# Fitting a minibinder to a Nitrospirota deaminase

The surface this binder covers is formed mainly by the target's first helix and a neighbouring strand, where nonpolar side chains lie between charged and polar ones. The target is a CMP/dCMP-type deaminase domain-containing protein from Nitrospirota.

Target sequence: MTDADFMRLAIQAAWQGLEKGEMPFGASIVRRGQVVAVAHNSAKANLDTTSHAEVQAIREASRQVKALELTGATLYATCEPCPMCFTACLWAKLGRIVYACRIEDAAQSGIWQIPISSGQMKQLGRSTIKLVGGVLREESLKLFESWSRGETRPGT

Starting binder, 74 residues: DEDEELEKEAEKMIKRLEKKMKNDPFGREMARTLKDLLKIFKSNKVKKAVAKTLIHALKRGKRLEAKYIKDKQQ

Structure prediction before any mutation:
Amino acid sequence: MTDADFMRLAIQAAWQGLEKGEMPFGASIVRRGQVVAVAHNSAKANLDTTSHAEVQAIREASRQVKALELTGATLYATCEPCPMCFTACLWAKLGRIVYACRIEDAAQSGIWQIPISSGQMKQLGRSTIKLVGGVLREESLKLFESWSRGETRPGT
Amino acid sequence: DEDEELEKEAEKMIKRLEKKMKNDPFGREMARTLKDLLKIFKSNKVKKAVAKTLIHALKRGKRLEAKYIKDKQQ
């Protein structure tokens, strides 16, 4: 199993959320080669502006492993985490963040994000979290294209 | 058990898509998606972490096939 395999899982979760009318964001968490969470944005369903895909995935992963700390786990996010989600990753003690699209890509599609990169958050927070961007970026961009046109994927 | 049934359902859907929609790019993409998700599901100890995503993709595959058949009838 590769980073791309786990990112595809996050992307499919994002499509599920988009079908339900949520914002087009997905995440998965892997620990010791095992998927322990898959989530999408649920802000509308939960009436909770903090229910981003990353936060939901962290909550699910902690419940699954019965621990507050997710040491050694990797988060896969369809889009670069915003400052809230990056900070949630820090509190969860994640070792690694892999993302597909950047905050700028979301902004270009009409989805405003706080314009503070994960790289800036890492530097200013003096974090040791490893960042890997661009994994399946083109596939993740299709989520924003579908959202901005009001279209759903064929088969929805 | 439920996990084995889900695997069989995914395998059946993949075969139907590859047979009935072999020349349709959406059908090929859906079949590839289901193959990728099924691979993760089969290899993961915590099946429930992946099951919801696989089940949703199966439902999408069924809707895609149904629309394809309907469109060909017109």

The binder's helix 2 lies along target M1, D5, R8, L9 and Q12. The loop after it meets target Q34, V35 and Q64, and helix 3 runs from target V35 toward E19.

Every structure and binding effect described here is a computed prediction, not a measurement. Each mutant is compared with the reference, the best design so far.

## R63E

Problem: Binder R63, in helix 3, forms a salt bridge with target E19. What happens when it becomes glutamate?

Solution: The mutant comes out far behind in the prediction, with no reliable placement on the target. Putting one negative charge beside another probably turns attraction into repulsion.

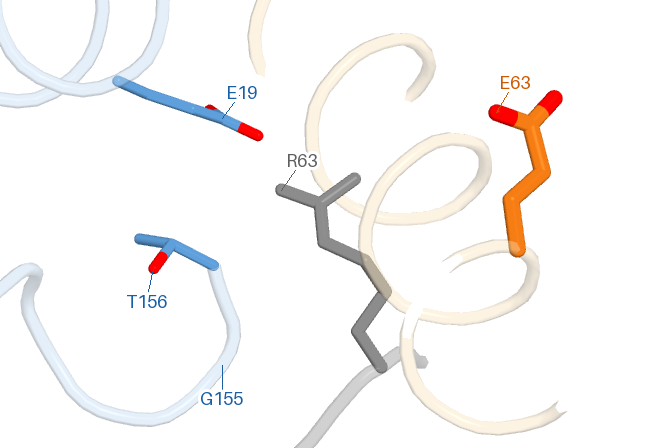
R63E laid onto the earlier pose, with the old side chain gray, the new one orange, and target E19, G155 and T156 blue. Here and below, any dashes link polar atoms that lie close in one sampled model; the text counts only contacts that most of the models share.

## L37I

Problem: Binder L37, in helix 2, rests against target L9 and Q12. How does its isomer isoleucine fare?

Solution: It falls far behind in the prediction, and no trustworthy pose emerges. Isoleucine branches closer to the backbone, which this particular design may accommodate poorly.

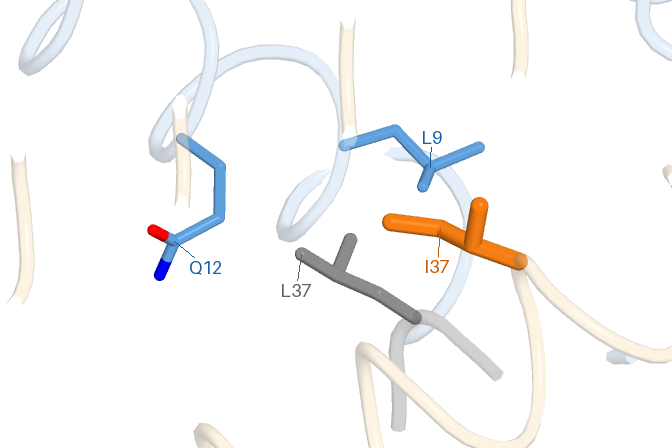
L37I beside target L9 and Q12.

## N44Y

Problem: In the binder's loop, N44 touches target Q34 and V35 and hydrogen-bonds to the V35 backbone. What does tyrosine do here?

Solution: The prediction puts this mutant far behind and cannot place it with confidence. A bulky ring is unlikely to reproduce the short amide's bond to the strand.

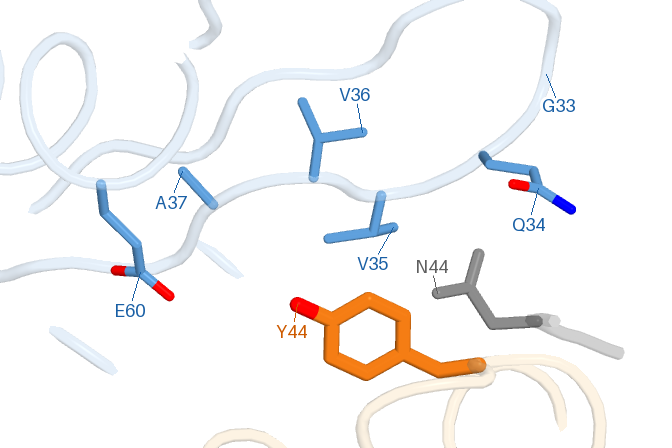
N44Y with target G33 through A37 and E60.

## K48L

Problem: Binder K48, in helix 3, only grazes target Q64. What follows from changing it to leucine?

Solution: Leucine ends up far behind in the prediction, with the binder's position uncertain. So faint an original contact does not explain the loss.

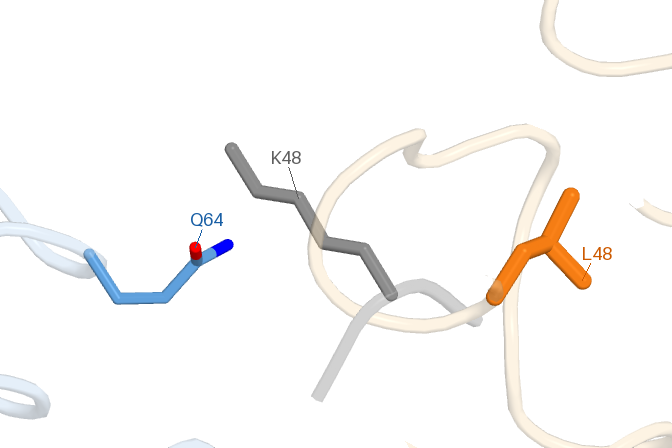
K48L near target Q64.

## A49V

Problem: Binder A49, in helix 3, sits against target V35. How does the larger valine compare?

Solution: Valine comes out ahead in the prediction, and A49V enters the reference. V49 keeps target V35 and adds V36, A37 and Q64, while binder T33 gains contact with target R8. The extra methyl groups probably fill space along the strand that alanine leaves empty.

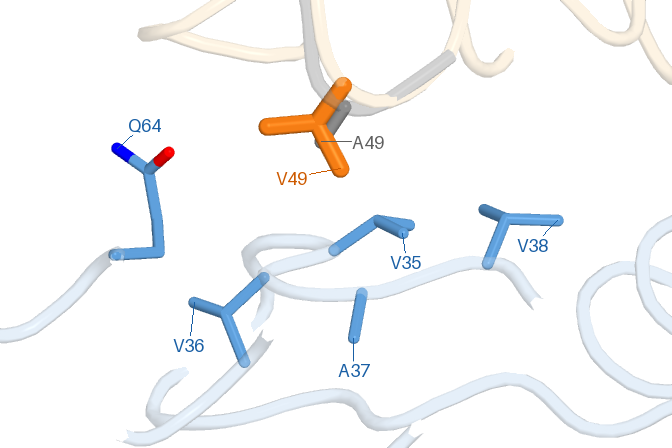
A49V with target V35 through V38 and Q64.

## K45R

Problem: Binder K45, in the loop, touches target Q34 and hydrogen-bonds to it through its own backbone. What is the effect of arginine?

Solution: The two are about level in the prediction, so K45 stays. Arginine keeps both interactions, as is reasonable when the charge is conserved and the bond comes from the main chain.

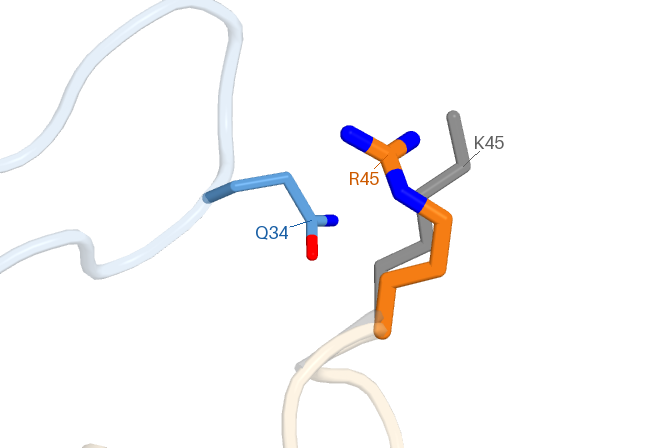
K45R beside target Q34.

## L37I on the A49V design

Problem: Binder L37 still lies against target L9 and Q12. How does isoleucine fare with V49 present?

Solution: This time the prediction is roughly a tie, and L37 is retained. I37 meets the same partners, though binder T33 loses target R8. Better packing at binder position 49 may let the interface absorb a change that unsettles the starting design.

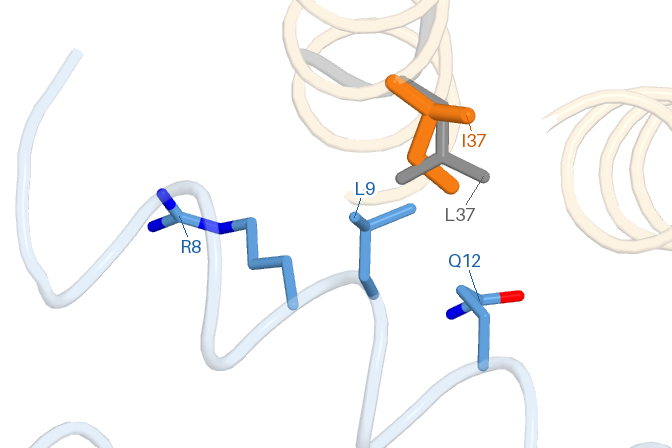
L37I with target R8, L9 and Q12.

## T53I

Problem: Binder T53, in helix 3, contacts target L9 and Q12. What happens with isoleucine, which is also branched but lacks the hydroxyl?

Solution: The mutant lands far behind in the prediction and has no dependable pose. The added bulk may be hard to seat in this reference, but there are no contacts to confirm that.

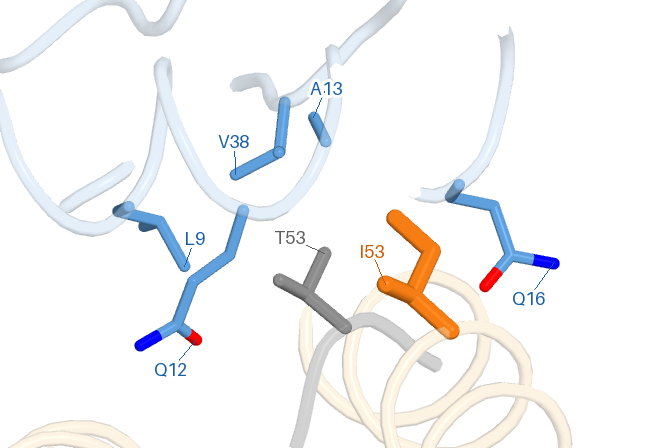
T53I among target L9, Q12, A13, Q16 and V38.

## T53Q

Problem: Binder T53, against target L9 and Q12, now becomes the longer, polar glutamine. Where does this mutant stand?

Solution: It comes out behind in the prediction. Q53 touches target L9, A13 and V38 and hydrogen-bonds to Q16 and the A13 backbone, but loses Q12. The new bonds may not repay the cost of confining a flexible amide away from water.

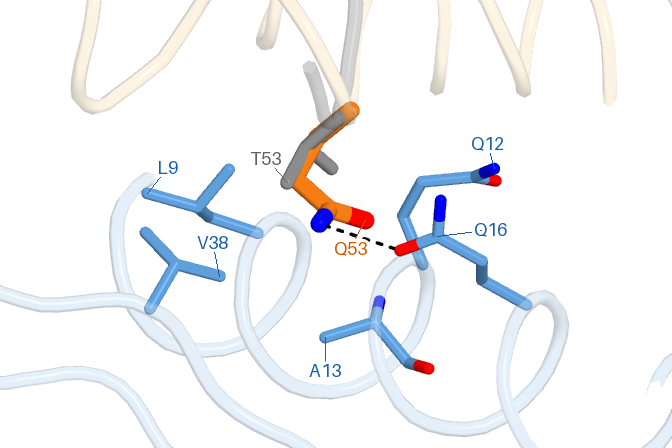
T53Q among target L9, Q12, A13, Q16 and V38.

## I40M

Problem: Binder I40, in helix 2, nestles against target M1, D5 and L9. How does methionine compare?

Solution: The prediction places methionine behind. It keeps those partners and also reaches target F6, so the contacts alone do not explain the result. One possibility is that the stiffer isoleucine gives up less freedom on binding.

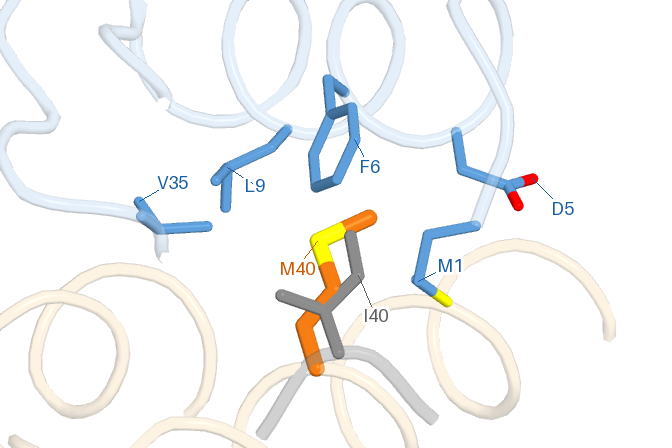
I40M with target M1, D5, F6, L9 and V35.

## K45Y

Problem: Binder K45 meets target Q34 through packing and a backbone hydrogen bond. What does tyrosine do at this loop position?

Solution: Tyrosine finishes behind in the prediction. The binder adopts a different pose, in which Y45 touches target V36, A37, E60 and Q64 and hydrogen-bonds to the V38 backbone. The ring seems to find its own site at the expense of the original fit.

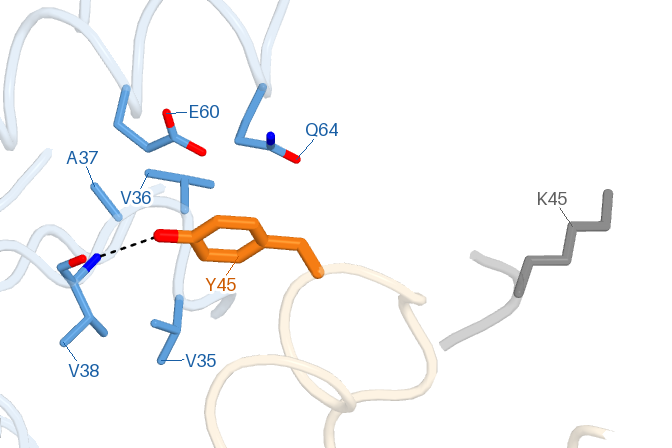
K45Y, with the old binder laid onto the new pose, near target V35 through V38, E60 and Q64.

## N44D

Problem: Binder N44 touches target V35 and hydrogen-bonds to its backbone. What happens with aspartate, similar in shape but charged?

Solution: The mutant drops far behind in the prediction, without a convincing pose. Asparagine's side chain can donate a hydrogen bond to a backbone carbonyl, whereas aspartate's cannot. Together with N44Y, this suggests the site needs a donor of the proper length.

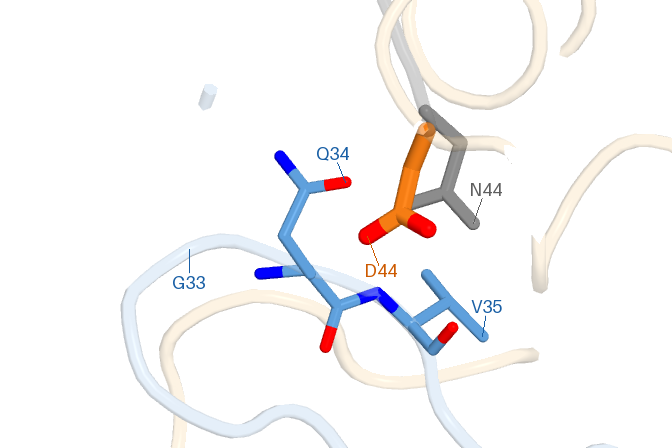
N44D laid onto the earlier pose, beside target G33, Q34 and V35.

## R63K

Problem: Binder R63 pairs with the charge of target E19. How does lysine serve in its place?

Solution: Lysine runs about even in the prediction, and R63 stays. K63 only brushes E19, so a close salt bridge appears dispensable here. Given R63E, avoiding a negative charge may matter more.

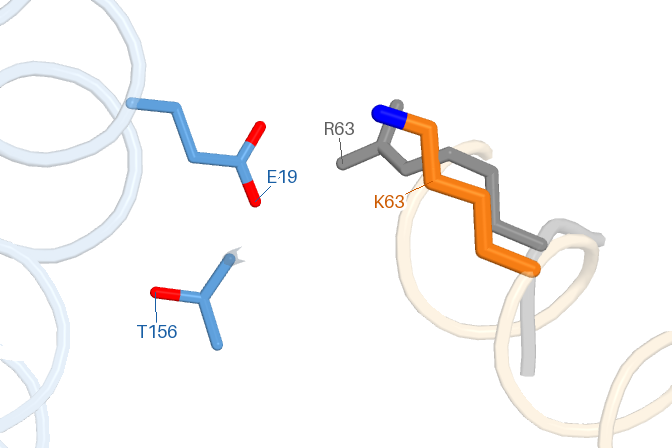
R63K near target E19 and T156.

## V46N

Problem: Binder V46, in the loop, leans on target Q64. What comes of swapping it for asparagine?

Solution: The prediction puts the mutant ahead, and the reference becomes V46N/A49V. N46 hydrogen-bonds to target Q64, and binder N44 regains contact with target Q34. An amide probably suits the polar end of glutamine better than valine's hydrocarbon does.

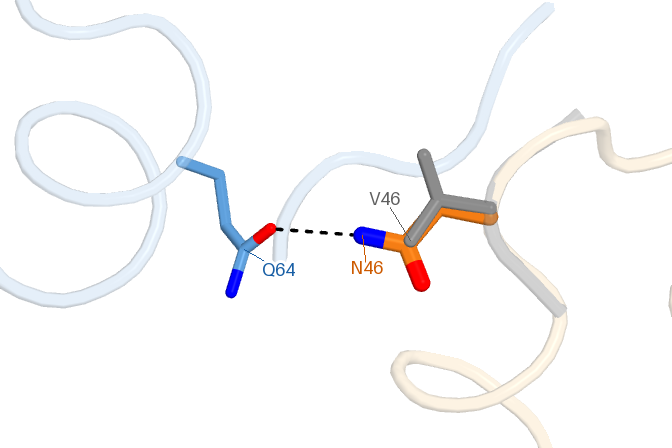
V46N beside target Q64.

## K45R on the V46N/A49V design

Problem: Binder K45, now next to N46, still touches target Q34 and bonds to it through the backbone. How does arginine compare in this setting?

Solution: Neither pulls ahead in the prediction, and K45 remains. R45 keeps the hydrogen bond but loses the packing, which suggests that this packing contributes little.

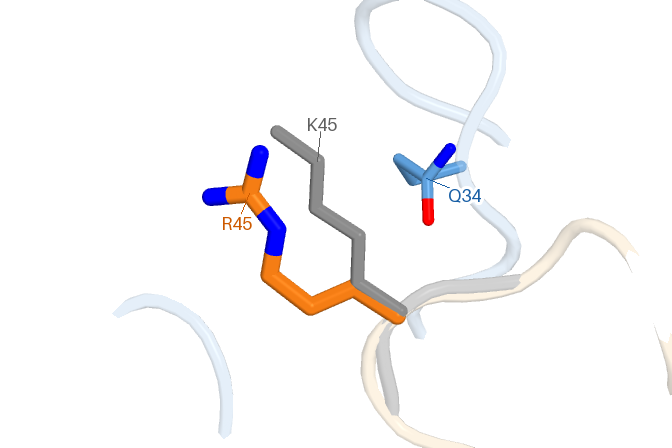
K45R with target Q34.

## H56S

Problem: Binder H56, in helix 3, contacts target W15, Q16 and E19 and hydrogen-bonds to E19. What happens with the much smaller serine?

Solution: The mutant comes out about level in the prediction, so H56 is kept. S56 still touches target Q16 and hydrogen-bonds to Q12, while binder T33 loses its contact with Q12. The new bond may offset the losses, or the ring's contacts may be worth little.

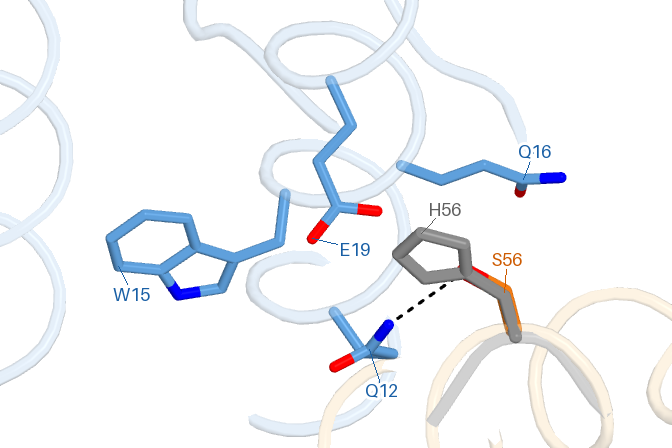
H56S with target Q12, W15, Q16 and E19.

## D36S

Problem: Binder D36, in helix 2, lies against target R8 in a salt bridge and is also close to the like charge of target D5. How does serine fare?

Solution: Serine moves ahead in the prediction, making D36S/V46N/A49V the reference. S36 touches and hydrogen-bonds to both D5 and R8. Elsewhere, binder E29 gains target E139 and K142, and binder H56 no longer rests on target E19. A neutral hydroxyl can partner either charge, so it probably removes the repulsion while keeping R8 engaged.

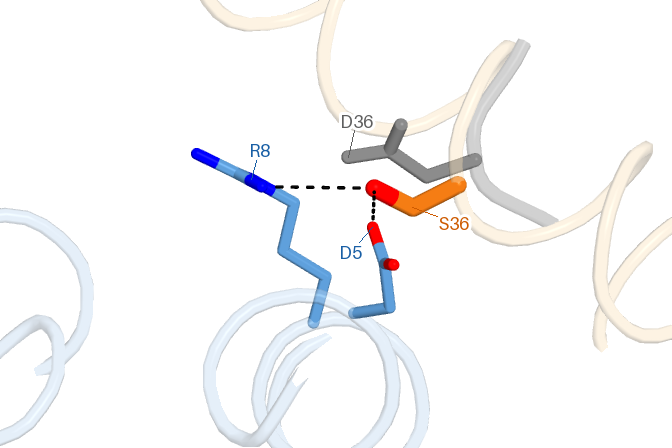
D36S beside target D5 and R8.

## T53I on the D36S/V46N/A49V design

Problem: Binder T53 now contacts target V38 as well as L9 and Q12. What does isoleucine do in this reference?

Solution: The prediction shows little difference, and T53 stays. I53 keeps those partners and adds target A13, while binder V49 loses target V36. Since this mutation falls far behind on A49V alone, D36S and V46N may make the interface more tolerant, though their roles cannot be separated.

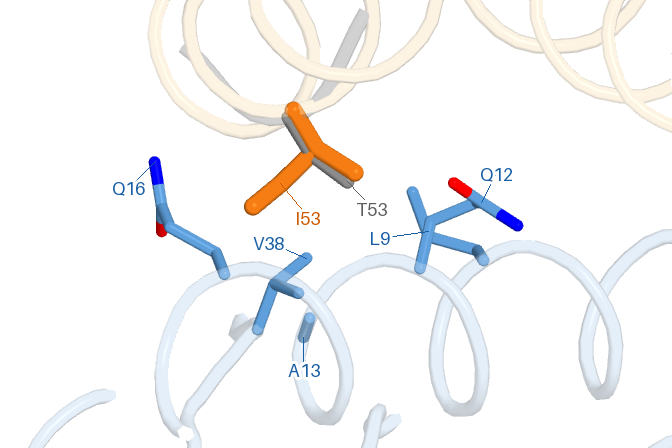
T53I with target L9, Q12, A13, Q16 and V38.

## D36S/V46N/A49V and what the target wants

The best design overall is D36S/V46N/A49V, which comes out far ahead of the start in the prediction and has a confidently modelled interface.

Final sequence: DEDEELEKEAEKMIKRLEKKMKNDPFGREMARTLKSLLKIFKSNKNKKVVAKTLIHALKRGKRLEAKYIKDKQQ

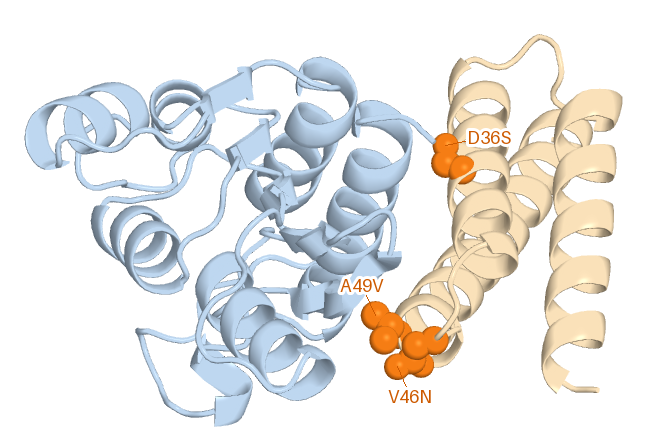
The whole final complex, with the target pale blue, the binder pale orange, and the D36S/V46N/A49V side chains as orange spheres.

The predictions favor a compact, mostly nonpolar centre. Binder L37, I40 and T53 surround target L9, while V49 and V50 cover the strand around target V35. Valine is preferred to alanine at position 49, but extra reach is no guarantee: the flexible M40 and Q53 both add contacts and still fall behind. Isoleucine at 37 or 53 at best ties, depending on the rest of the design.

Around that centre, the predictions favor small, neutral hydrogen-bonding side chains on the binder: serine at 36 between target D5 and R8, asparagine at 44 for the target V35 backbone, and asparagine at 46 for target Q64. Binder positions 45 and 63 accept lysine or arginine, and 56 accepts histidine or serine. In the designs where they are tried, the predictions argue against tyrosine at 44 or 45, leucine at 48, and a negative charge at 36, 44 or 63.